# An antibody Fv against Darcynin 1, substitution by substitution

Darcynin 1 is a bacterial protein, and the sequence used here may be one domain of it. Its site is a mostly helical surface where charged side chains flank a small hydrophobic patch.

Target: MNHCFLMVQVLPAWLRLSRSERNRLFESEVLSLLPKHPGVSLRHFDCEAYTALCSDVLMLAVPDARALHFFVEALKDSALITEPYFEIRQIIPAWEDGFRAYEAGQEPKVMP

Starting Fv: VH: QITLKESGPTLVKPTQTLTLTCTFSGFDPDWIVRLDSWIRQPPGKALEWLASIGYLKGEYYNPSLKSRLTVTKDTSKNQVVLTMTNMDPVDTATYYCARLLNPGLGYWGQGTLVTVSS VL: DIQMTQSPSSLSTSVGDRVTITCRASQDIKDDLAWYQQKPGKAPKLLIYDATNLQSGVASRFSGSGSGTDFTFTISSLQPEDVATYFCQQLDWESQTFGQGTKLEIK

Predicted structure:
């Protein structure tokens, strides 16, 4: 397992914030975690226009399951989740091209 | 290698506004998790944090100085700018810019001494 | 606001000796603490981040320990090039507070 997709739903409290305050909170509550969790990287995707399942996807690249666990616990303690501004709908751990790694006897490369 | 260079006036009169620019070079443009800080040190005294600005331009200020400070970022020029109003002789210090990429300020400029006097 | 109390303010000791410097935070800061070395006329240099992690390129004789409110910085065997001022820093994205510094001298 080297990736995790967090499907999250934006809540009204977030929508009432200014763009500036949203940027500040995303930096201080989410981006600030990345230096404390070595090997974890994050990409953010807007999907509200394409699905009713969630508003956003956070794609995590992780070195191992322990790193994923610690990062998700830290994220759940953040103001984004505790106020709340977002709700976590699904946590989907995955192994990039895992069938190829199984057949070749090597693990997929973790993306930065 | 990453380098940081402070630039601006070295002499400022009381009540004037100080504007300092930090120019970054040699950094990896794909490195998006970063916090840029301004810190000052009066001669022979402790370091004091002034302000920071993040990748998404979130602004963070020392509460005791917030009314006098503005930090801005020009990504196209690789610059962070500090403005400090109503300068006083007690503000005489070496002013540093520094960048966080890990949970510590791993990159520092050489500093610039700003003297506030008539 | 968080205050950092660093001790001692100065220290004079011999090459080869073990050096210990402490910082106390006014409230629980978990492991959000860094240690820096500053030589006269130079910018600070990061030695330790997150209380215990050695920065890349820093000699292994430097170490940090502690969490919460009480933190310790150690030089296991003092070298002549270690003459400098050392300081701690509470640091997160929202705020930063520095200790007053410890001037380290030989002899």
């Amino acid at each position: 397992m080297n990736h995790c997709f967090l499907m999250v739903q934006v809540l009204p409290a977030w929508l009432r914030l200014s763009r500036s305050e949203r940027n500040r909170l995303f930096e201080s509550e989410v981006l600030s975690l990345l230096p404390k969790h070595p090997g974890v990287s994050l990409r953010h995707f807007d999907c509200e226009a394409y699905t009713a399942l969630c508003s956003d996807v956070l794609m995590l690249a992780v070195p191992d399951a322990r790193a994923l666990h610690f990062f998700v616990e830290a994220l759940k303690d953040s103001a984004l989740i505790t106020e709340p501004y977002f709700e976590i709908r699904q946590i989907i751990p995955a192994w990039e091209d895992g069938f190829r790694a199984y057949e070749a006897g090597q693990e997929p490369k973790v993306m930065p | 290698q990453i380098t940081l260079k402070e630039s601006g006036p070295t002499l400022v009169k009381p009540t004037q506004t100080l504007t300092l620019t930090c120019t970054f070079s040699g950094f990896d443009p794909d490195w998006i998790v970063r916090l840029d800080s301004w810190i000052r040190q009066p001669p022979g005294k402790a370091l004091e944090w002034l302000a920071s600005i993040g990748y998404l331009k979130g602004e963070y200020y020392n509460p005791s100085l917030k009314s006098r400070l503005t930090v801005t970022k020009d990504t196209s020029k690789n610059q962070v700018v500090l403005t400090m109003t109503n300068m006083d002789p007690v503000d005489t210090a070496t002013y540093y810019c520094a960048r966080l990429l890990n949970p510590g300020l791993g990159y520092w400029g050489q500093g610039t001494l700003v003297t506030v006097s008539s | 606001d968080i205050q950092m109390t660093q001790s001692p303010s100065s220290l004079s000791t011999s090459v080869g000796d073990r050096v210990t410097i402490t910082c106390r935070a006014s409230q629980d800061i978990k492991d959000d603490l860094a240690w820096y070395q500053q030589k006269p006329g130079k910018a600070p240099k990061l030695l330790i981040y997150d209380a215990t992690n050695l920065q890349s390129g820093v000699a292994s004789r430097f170490s940090g320990s502690g969490s919460g409110t009480d933190f310790t910085f150690t030089i296991s065997s003092l070298q002549p090039e270690d003459v400098a001022t050392y300081f701690c820093q509470q640091l997160d994205w929202e705020s930063q507070t520095f200790g007053q510094g410890t001037k380290l001298e030989i002899k």

Every structure and outcome here comes from computation, not experiment. Binder residues are marked VH or VL and numbered sequentially along each chain.

Initially, CDR-H2 hydrogen-bonds to target E27 through the backbone of VH 55–58 and the side chain of VH Y60. VH V33 rests on target L34 and P35, and VL W93 on target E27 and S32. VL D31, D32 and D50 form salt bridges with target K36, as VL E94 does with target R24. Each step modifies the working design, the best so far, and is compared with it.

## CDR-H3 beside target P35 and K36

What happens when VH P103R puts an arginine into CDR-H3?

Result: The variant ranks lower, and the starting design stays. Proline lies against target P35 and K36, whereas the arginine variant cannot be placed reliably. A positive charge near lysine may be unwelcome, or the loop may miss proline's rigidity in this sequence.

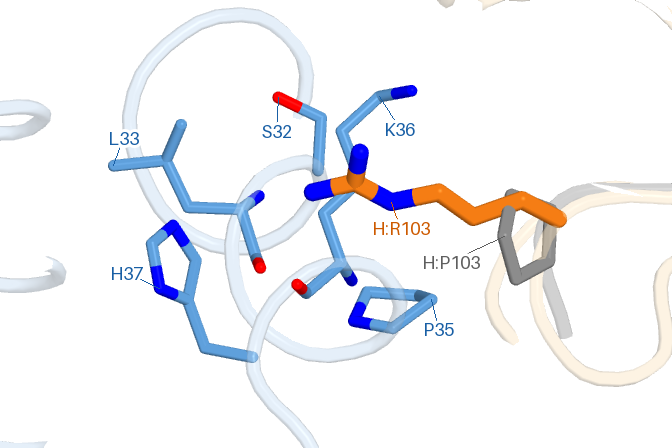
VH P103R is overlaid on the earlier pose near target S32, P35 and K36, with the old side chain gray, the new one orange and target residues blue. The close-ups each come from a single predicted structure, whose polar contacts are dashed; only those that persist from model to model count as bonds in the text.

What if VH P103R comes with VH W31G, VH K57G and VL L91F?

Result: This combination ranks higher and becomes the working design. The arginine packs against target P35 and K36 and hydrogen-bonds to the target S32 backbone, despite the nearby like charge. VH G57 keeps its backbone bond to target E27, while VH 31 and VL 91 make no lasting contact before or after. VH I32 gains target L31, VH L56 shifts from there to target N23, and VL D32 loses its salt bridge. The accompanying substitutions apparently accommodate arginine, though none can be credited individually.

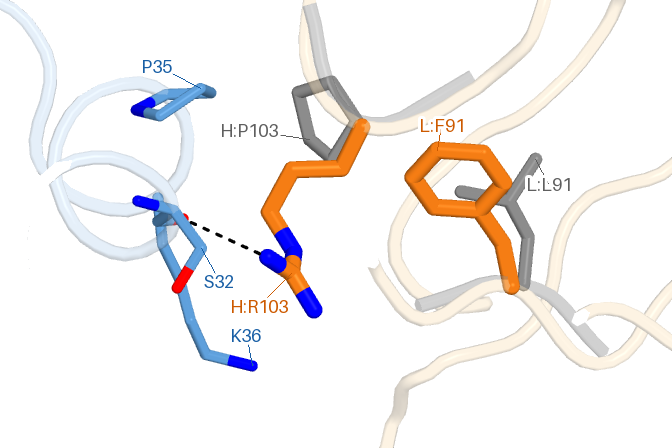
VH P103R and VL L91F appear with target S32, P35 and K36.

## CDR-H2 and CDR-L3 around target E27

How does the design respond to VH L56K, VH N102L, VL D50S and VL W93Q?

Result: It ranks far lower, so the set is dropped. Beforehand, VH L56 covers target N23 and E27, and VL W93 spans target E27, S28 and S32. VH N102 and VL D50 only graze the target. No dependable pose emerges afterward; losing broad nonpolar surfaces to flexible polar side chains is one plausible cause.

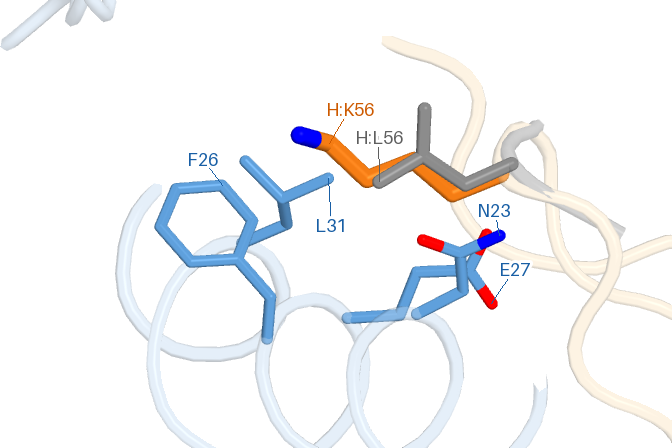
VH L56K is overlaid on the earlier pose beside target N23, F26, E27 and L31.

Where do VH Y55W, VH Y60Q, VL D50Y and VL W93P lead?

Result: They are predicted to be severely damaging and are discarded. The set removes the VH tyrosine that bonds to target R24 and E27, along with the VL tryptophan lying on the helix. Proline might also distort CDR-L3, but the complex is too uncertain to assign blame.

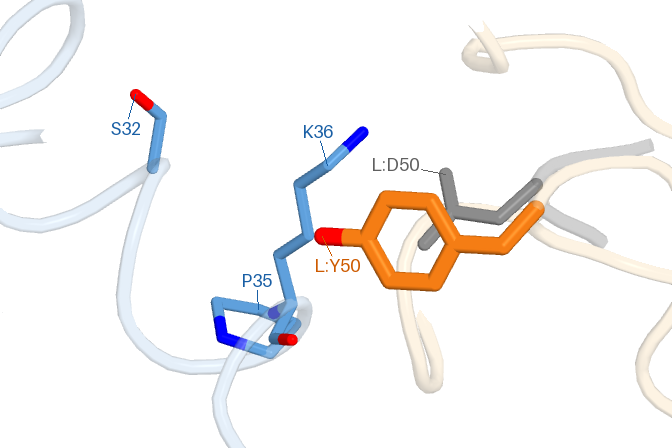
VL D50Y is superimposed on the earlier pose near target S32, P35 and K36.

What about VH I32L, L56Y, G58K and Y60V?

Result: This step ranks far lower and is not kept. The original residues engage target N23, R24, E27 and L31, and their replacements yield no trustworthy arrangement. Valine cannot supply tyrosine's hydroxyl, and larger residues at VH 56 and 58 may crowd the turn around target E27.

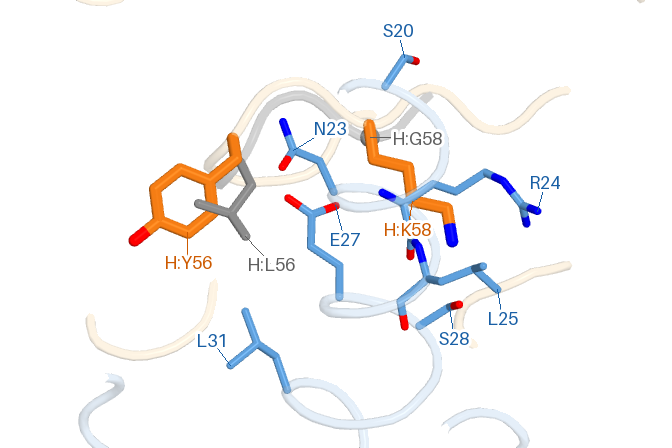
VH L56Y and G58K are laid onto the earlier pose near target N23, R24, E27 and L31.

How do VH N102G and VL W93F fare together?

Result: The pair is predicted to be tolerated, leaving the working design unchanged. Phenylalanine covers target E27, S28 and S32 as tryptophan does, and VH 102 still just brushes target P35. A smaller aromatic ring seems sufficient in this background.

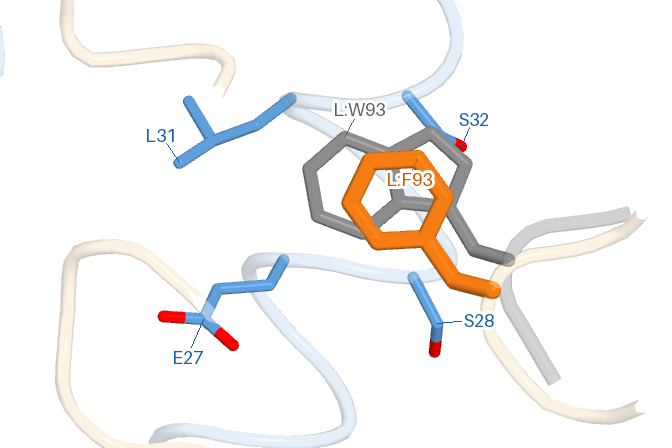
VL W93F is shown against target E27, S28, L31 and S32.

## The VH loops along the helical face

What follows from VH R34E, G57D, G58S and R103G?

Result: The variant ranks about the same and is not adopted. VH D57 loses the backbone bond to target E27, but VH S58 hydrogen-bonds to that glutamate and touches target R24. VH G103 gives up most of arginine's contacts along with its charge, and VH 34 remains unengaged. Nearby, VH L56 trades target N23 for L31. Gains and losses may cancel.

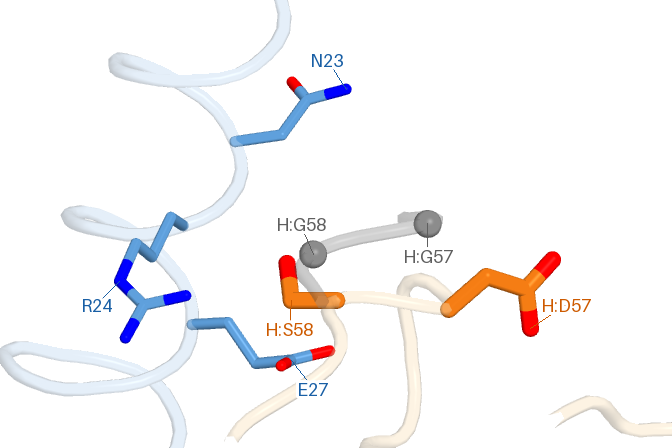
VH G58S and G57D appear beside target N23, R24 and E27.

What does VH R103N do alone?

Result: It is predicted to be advantageous and enters the working design. Asparagine keeps contact with target K36 while giving up target S32 and P35, and the salt bridge from VL D32 to target K36 returns. Removing a positive charge probably lets that lysine pair more comfortably with the VL aspartates.

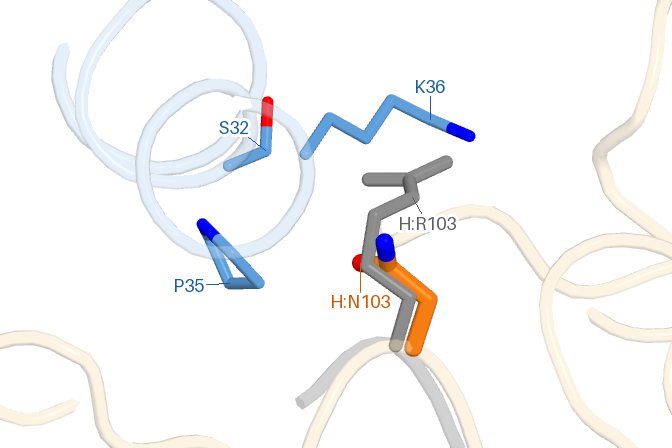
VH R103N is shown with target S32, P35 and K36.

How do VH Y55T and Y60W compare with the tyrosines?

Result: They rank lower, so both tyrosines stay. VH T55 preserves the backbone bond to target E27. VH W60 packs against target R24, E27 and S28 but lacks tyrosine's hydrogen bonds, and VH G57 also lets go of target E27. New contacts elsewhere, including packing on target L31, apparently fail to compensate.

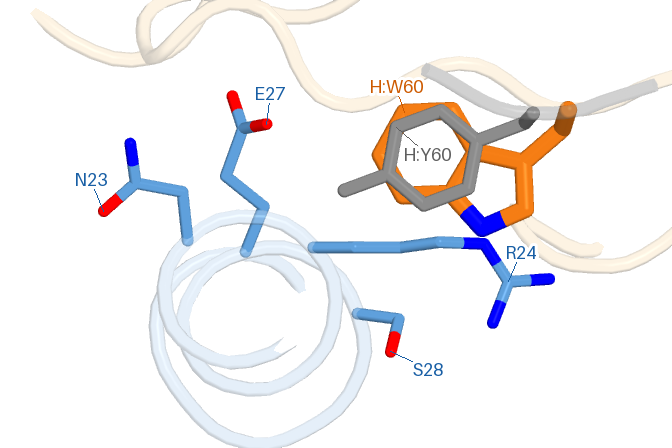
VH Y60W is drawn among target N23, R24, E27 and S28.

What do VH N102G and VL W93F do now that VH 103 is asparagine?

Result: This time the pair ranks lower and is left out. Phenylalanine still covers target E27, S28 and S32, and VH 102 still skims target P35, so the contacts do not explain the difference. Tolerance in one background need not transfer to another.

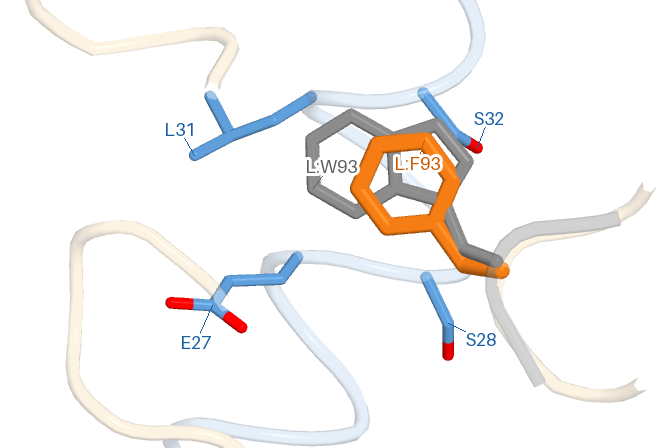
VL W93F appears beside target E27, S28, L31 and S32.

What is the effect of VH G58E with Y60T?

Result: The prediction is strongly damaging, and neither is retained. VH G58 and Y60 both bond to target E27 in the working design, while the variant has no reliable placement. Threonine probably cannot reach as far as tyrosine, and the added glutamate may repel target E27.

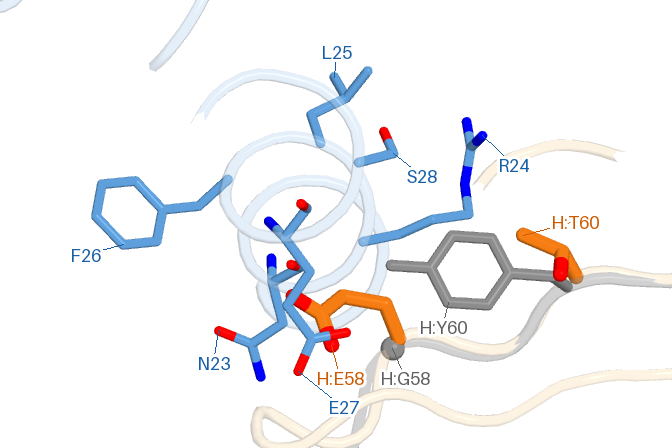
VH Y60T and G58E are overlaid on the earlier pose near target R24, E27 and S28.

## The loops surrounding target K36

What happens when VL D32N swaps an acid for an amide?

Result: The ranking hardly moves, and aspartate stays. The salt bridge to target K36 becomes a hydrogen bond, which may suffice with other aspartates close by.

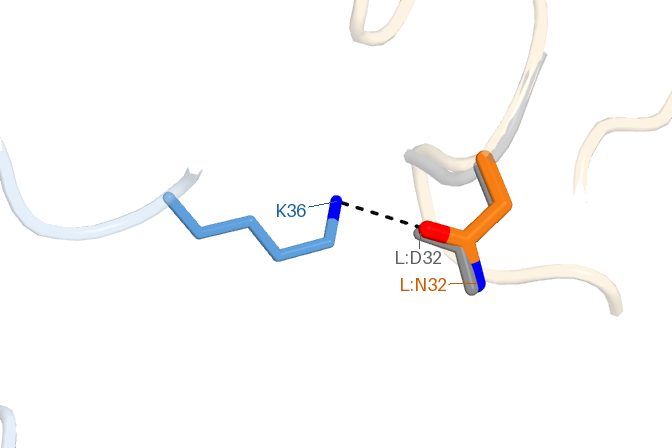
VL D32N is shown with target K36.

How does VH N103S fare?

Result: Serine is predicted to be tolerated, without displacing the working design. Packing against target K36 fades to a light touch on target P35 and K36. This suggests that asparagine's advantage over arginine owes more to shedding charge than to a specific fit.

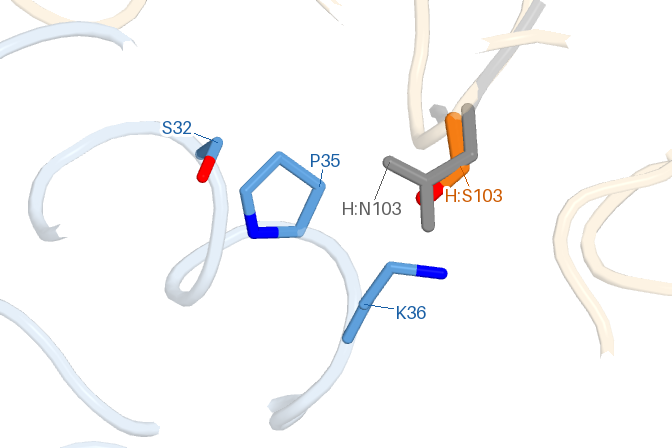
VH N103S appears near target S32, P35 and K36.

And what if VL D31G removes a side chain altogether?

Result: The variant ranks about level and is not carried forward. Both VL 31 and VL D50 lose their salt bridges to target K36. Exposed ion pairs often contribute little because water competes for the charges, which may apply here.

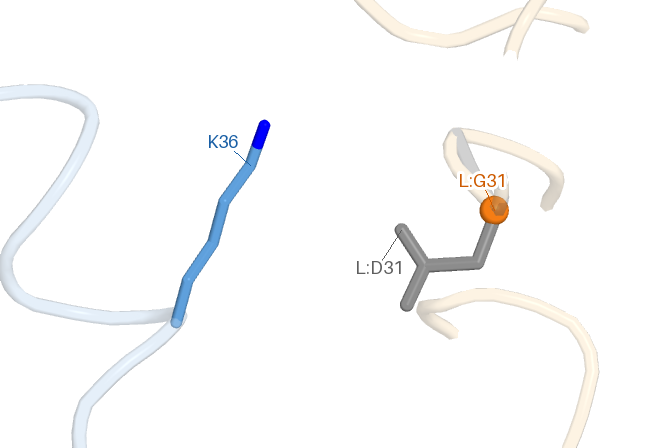
VL D31G is drawn beside target K36.

## CDR-H1 and the neighbouring loops

What does VH V33M do at the hydrophobic patch?

Result: Methionine ranks lower, so valine remains. Both contact target L34 and P35, leaving no obvious explanation. The longer, more flexible side chain may cost more to hold in place.

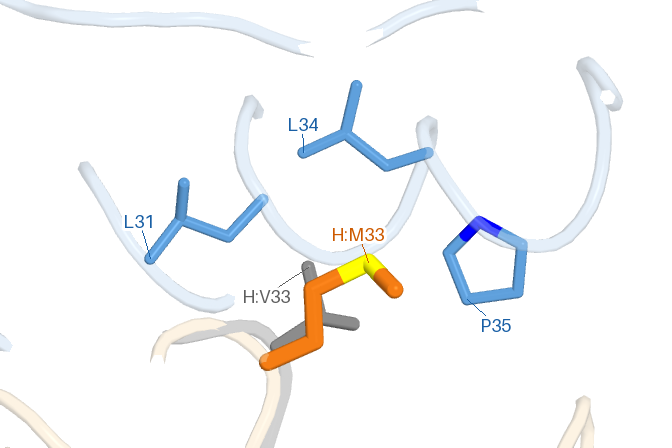
VH V33M is shown with target L31, L34 and P35.

What comes of combining VH R34L, N103S and L105G with VL W93F?

Result: The set is predicted to be tolerated, and the working design stands. VH L34 picks up target L31 and P35 as VH V33 loses its contacts, while VH Y55 and N102 reach target L31 and L34 respectively. VH S103 only grazes target P35, VH 105 stays out of contact, and VL F93 preserves the aromatic packing. The hydrophobic patch seems to accept more than one covering.

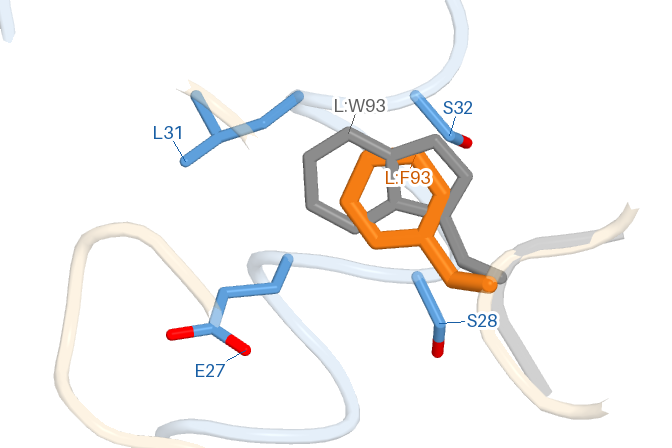
VL W93F is drawn with target E27, S28, L31 and S32.

Where do VH G31D and N103Y place the design?

Result: It ranks higher, and both substitutions join the working design. Where asparagine meets only target K36, tyrosine lies across target S32, P35 and K36 and hydrogen-bonds to the target S32 backbone. It thus offers arginine's reach without the positive charge. VH 31 still has no steady contact, and VH Y60 slips off target S28. Tyrosine is the likelier contributor, but this step does not isolate it.

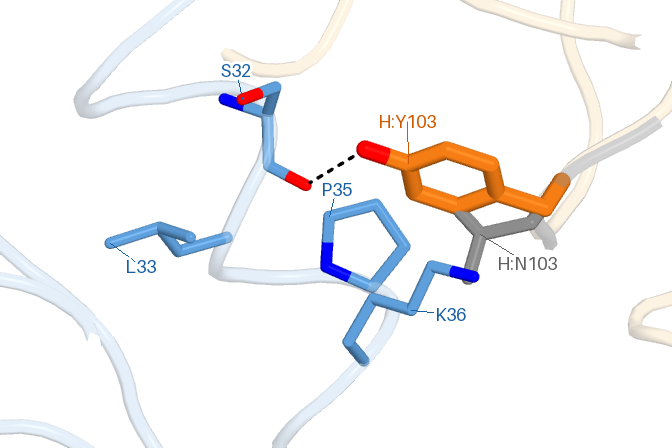
VH N103Y appears among target S32, L33, P35 and K36.

What happens with VH Y55L in CDR-H2?

Result: Leucine is predicted to be damaging, so tyrosine is kept. The backbone bond to target E27 persists and VH L56 gains target L31, so the contacts do not account for the drop. The ring may help support the loop's shape.

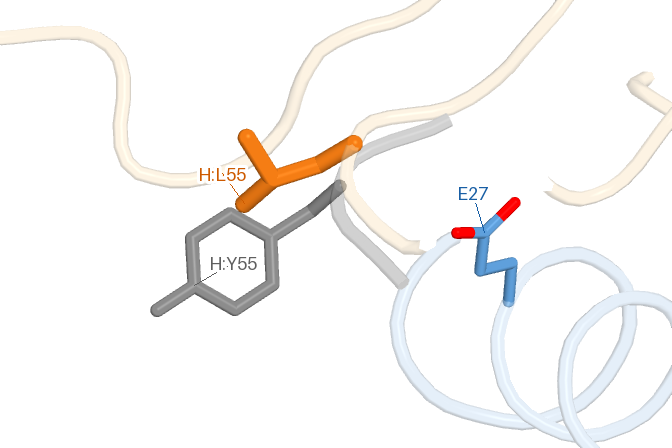
VH Y55L is shown beside target E27.

## What Darcynin 1 asks of a binder

The best design overall carries VH W31D, K57G and P103Y with VL L91F. It ranks far higher than the start, and its interface is predicted with confidence.

Final Fv: VH: QITLKESGPTLVKPTQTLTLTCTFSGFDPDDIVRLDSWIRQPPGKALEWLASIGYLGGEYYNPSLKSRLTVTKDTSKNQVVLTMTNMDPVDTATYYCARLLNYGLGYWGQGTLVTVSS VL: DIQMTQSPSSLSTSVGDRVTITCRASQDIKDDLAWYQQKPGKAPKLLIYDATNLQSGVASRFSGSGSGTDFTFTISSLQPEDVATYFCQQFDWESQTFGQGTKLEIK

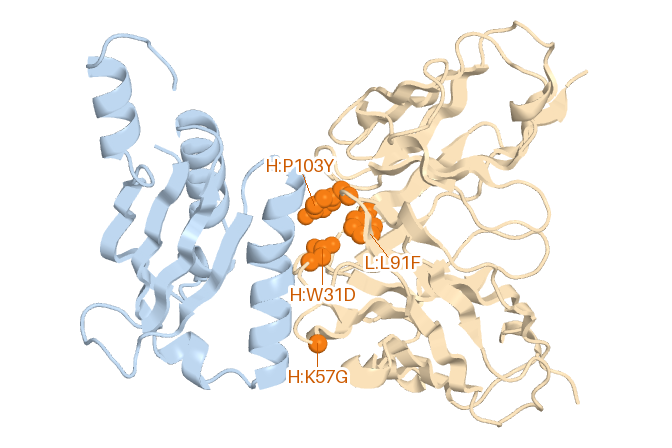
The whole final complex shows the target in pale blue and the binder in pale orange, with side chains that differ from the start as orange spheres.

The predictions favor a CDR-H2 turn whose backbone, at VH 55–58, cradles target E27. The best version has tyrosine at VH 55, leucine at VH 56 against target N23, F26 and E27, and glycines at VH 57 and 58. VH Y60 adds packing and hydrogen bonds at target R24 and E27. Every variant replacing it ranks lower, although each has other substitutions too.

Along the helical face, they favor an aromatic ring at VL 93, most consistently tryptophan, and compact hydrophobic residues such as VH I32 and V33 over target L31, L34 and P35. VL E94 pairs with target R24, though its importance is untested. Near target K36, the preferred arrangement is a neutral residue at VH 103, tyrosine in the best design, beside an acidic VL cluster in which either D31 or D32 can be spared.

The predictions argue against positive charge beside target K36, methionine at VH 33 and leucine at VH 55. The steepest predicted losses come with combinations that strip the aromatic ring from VH 60 or VL 93.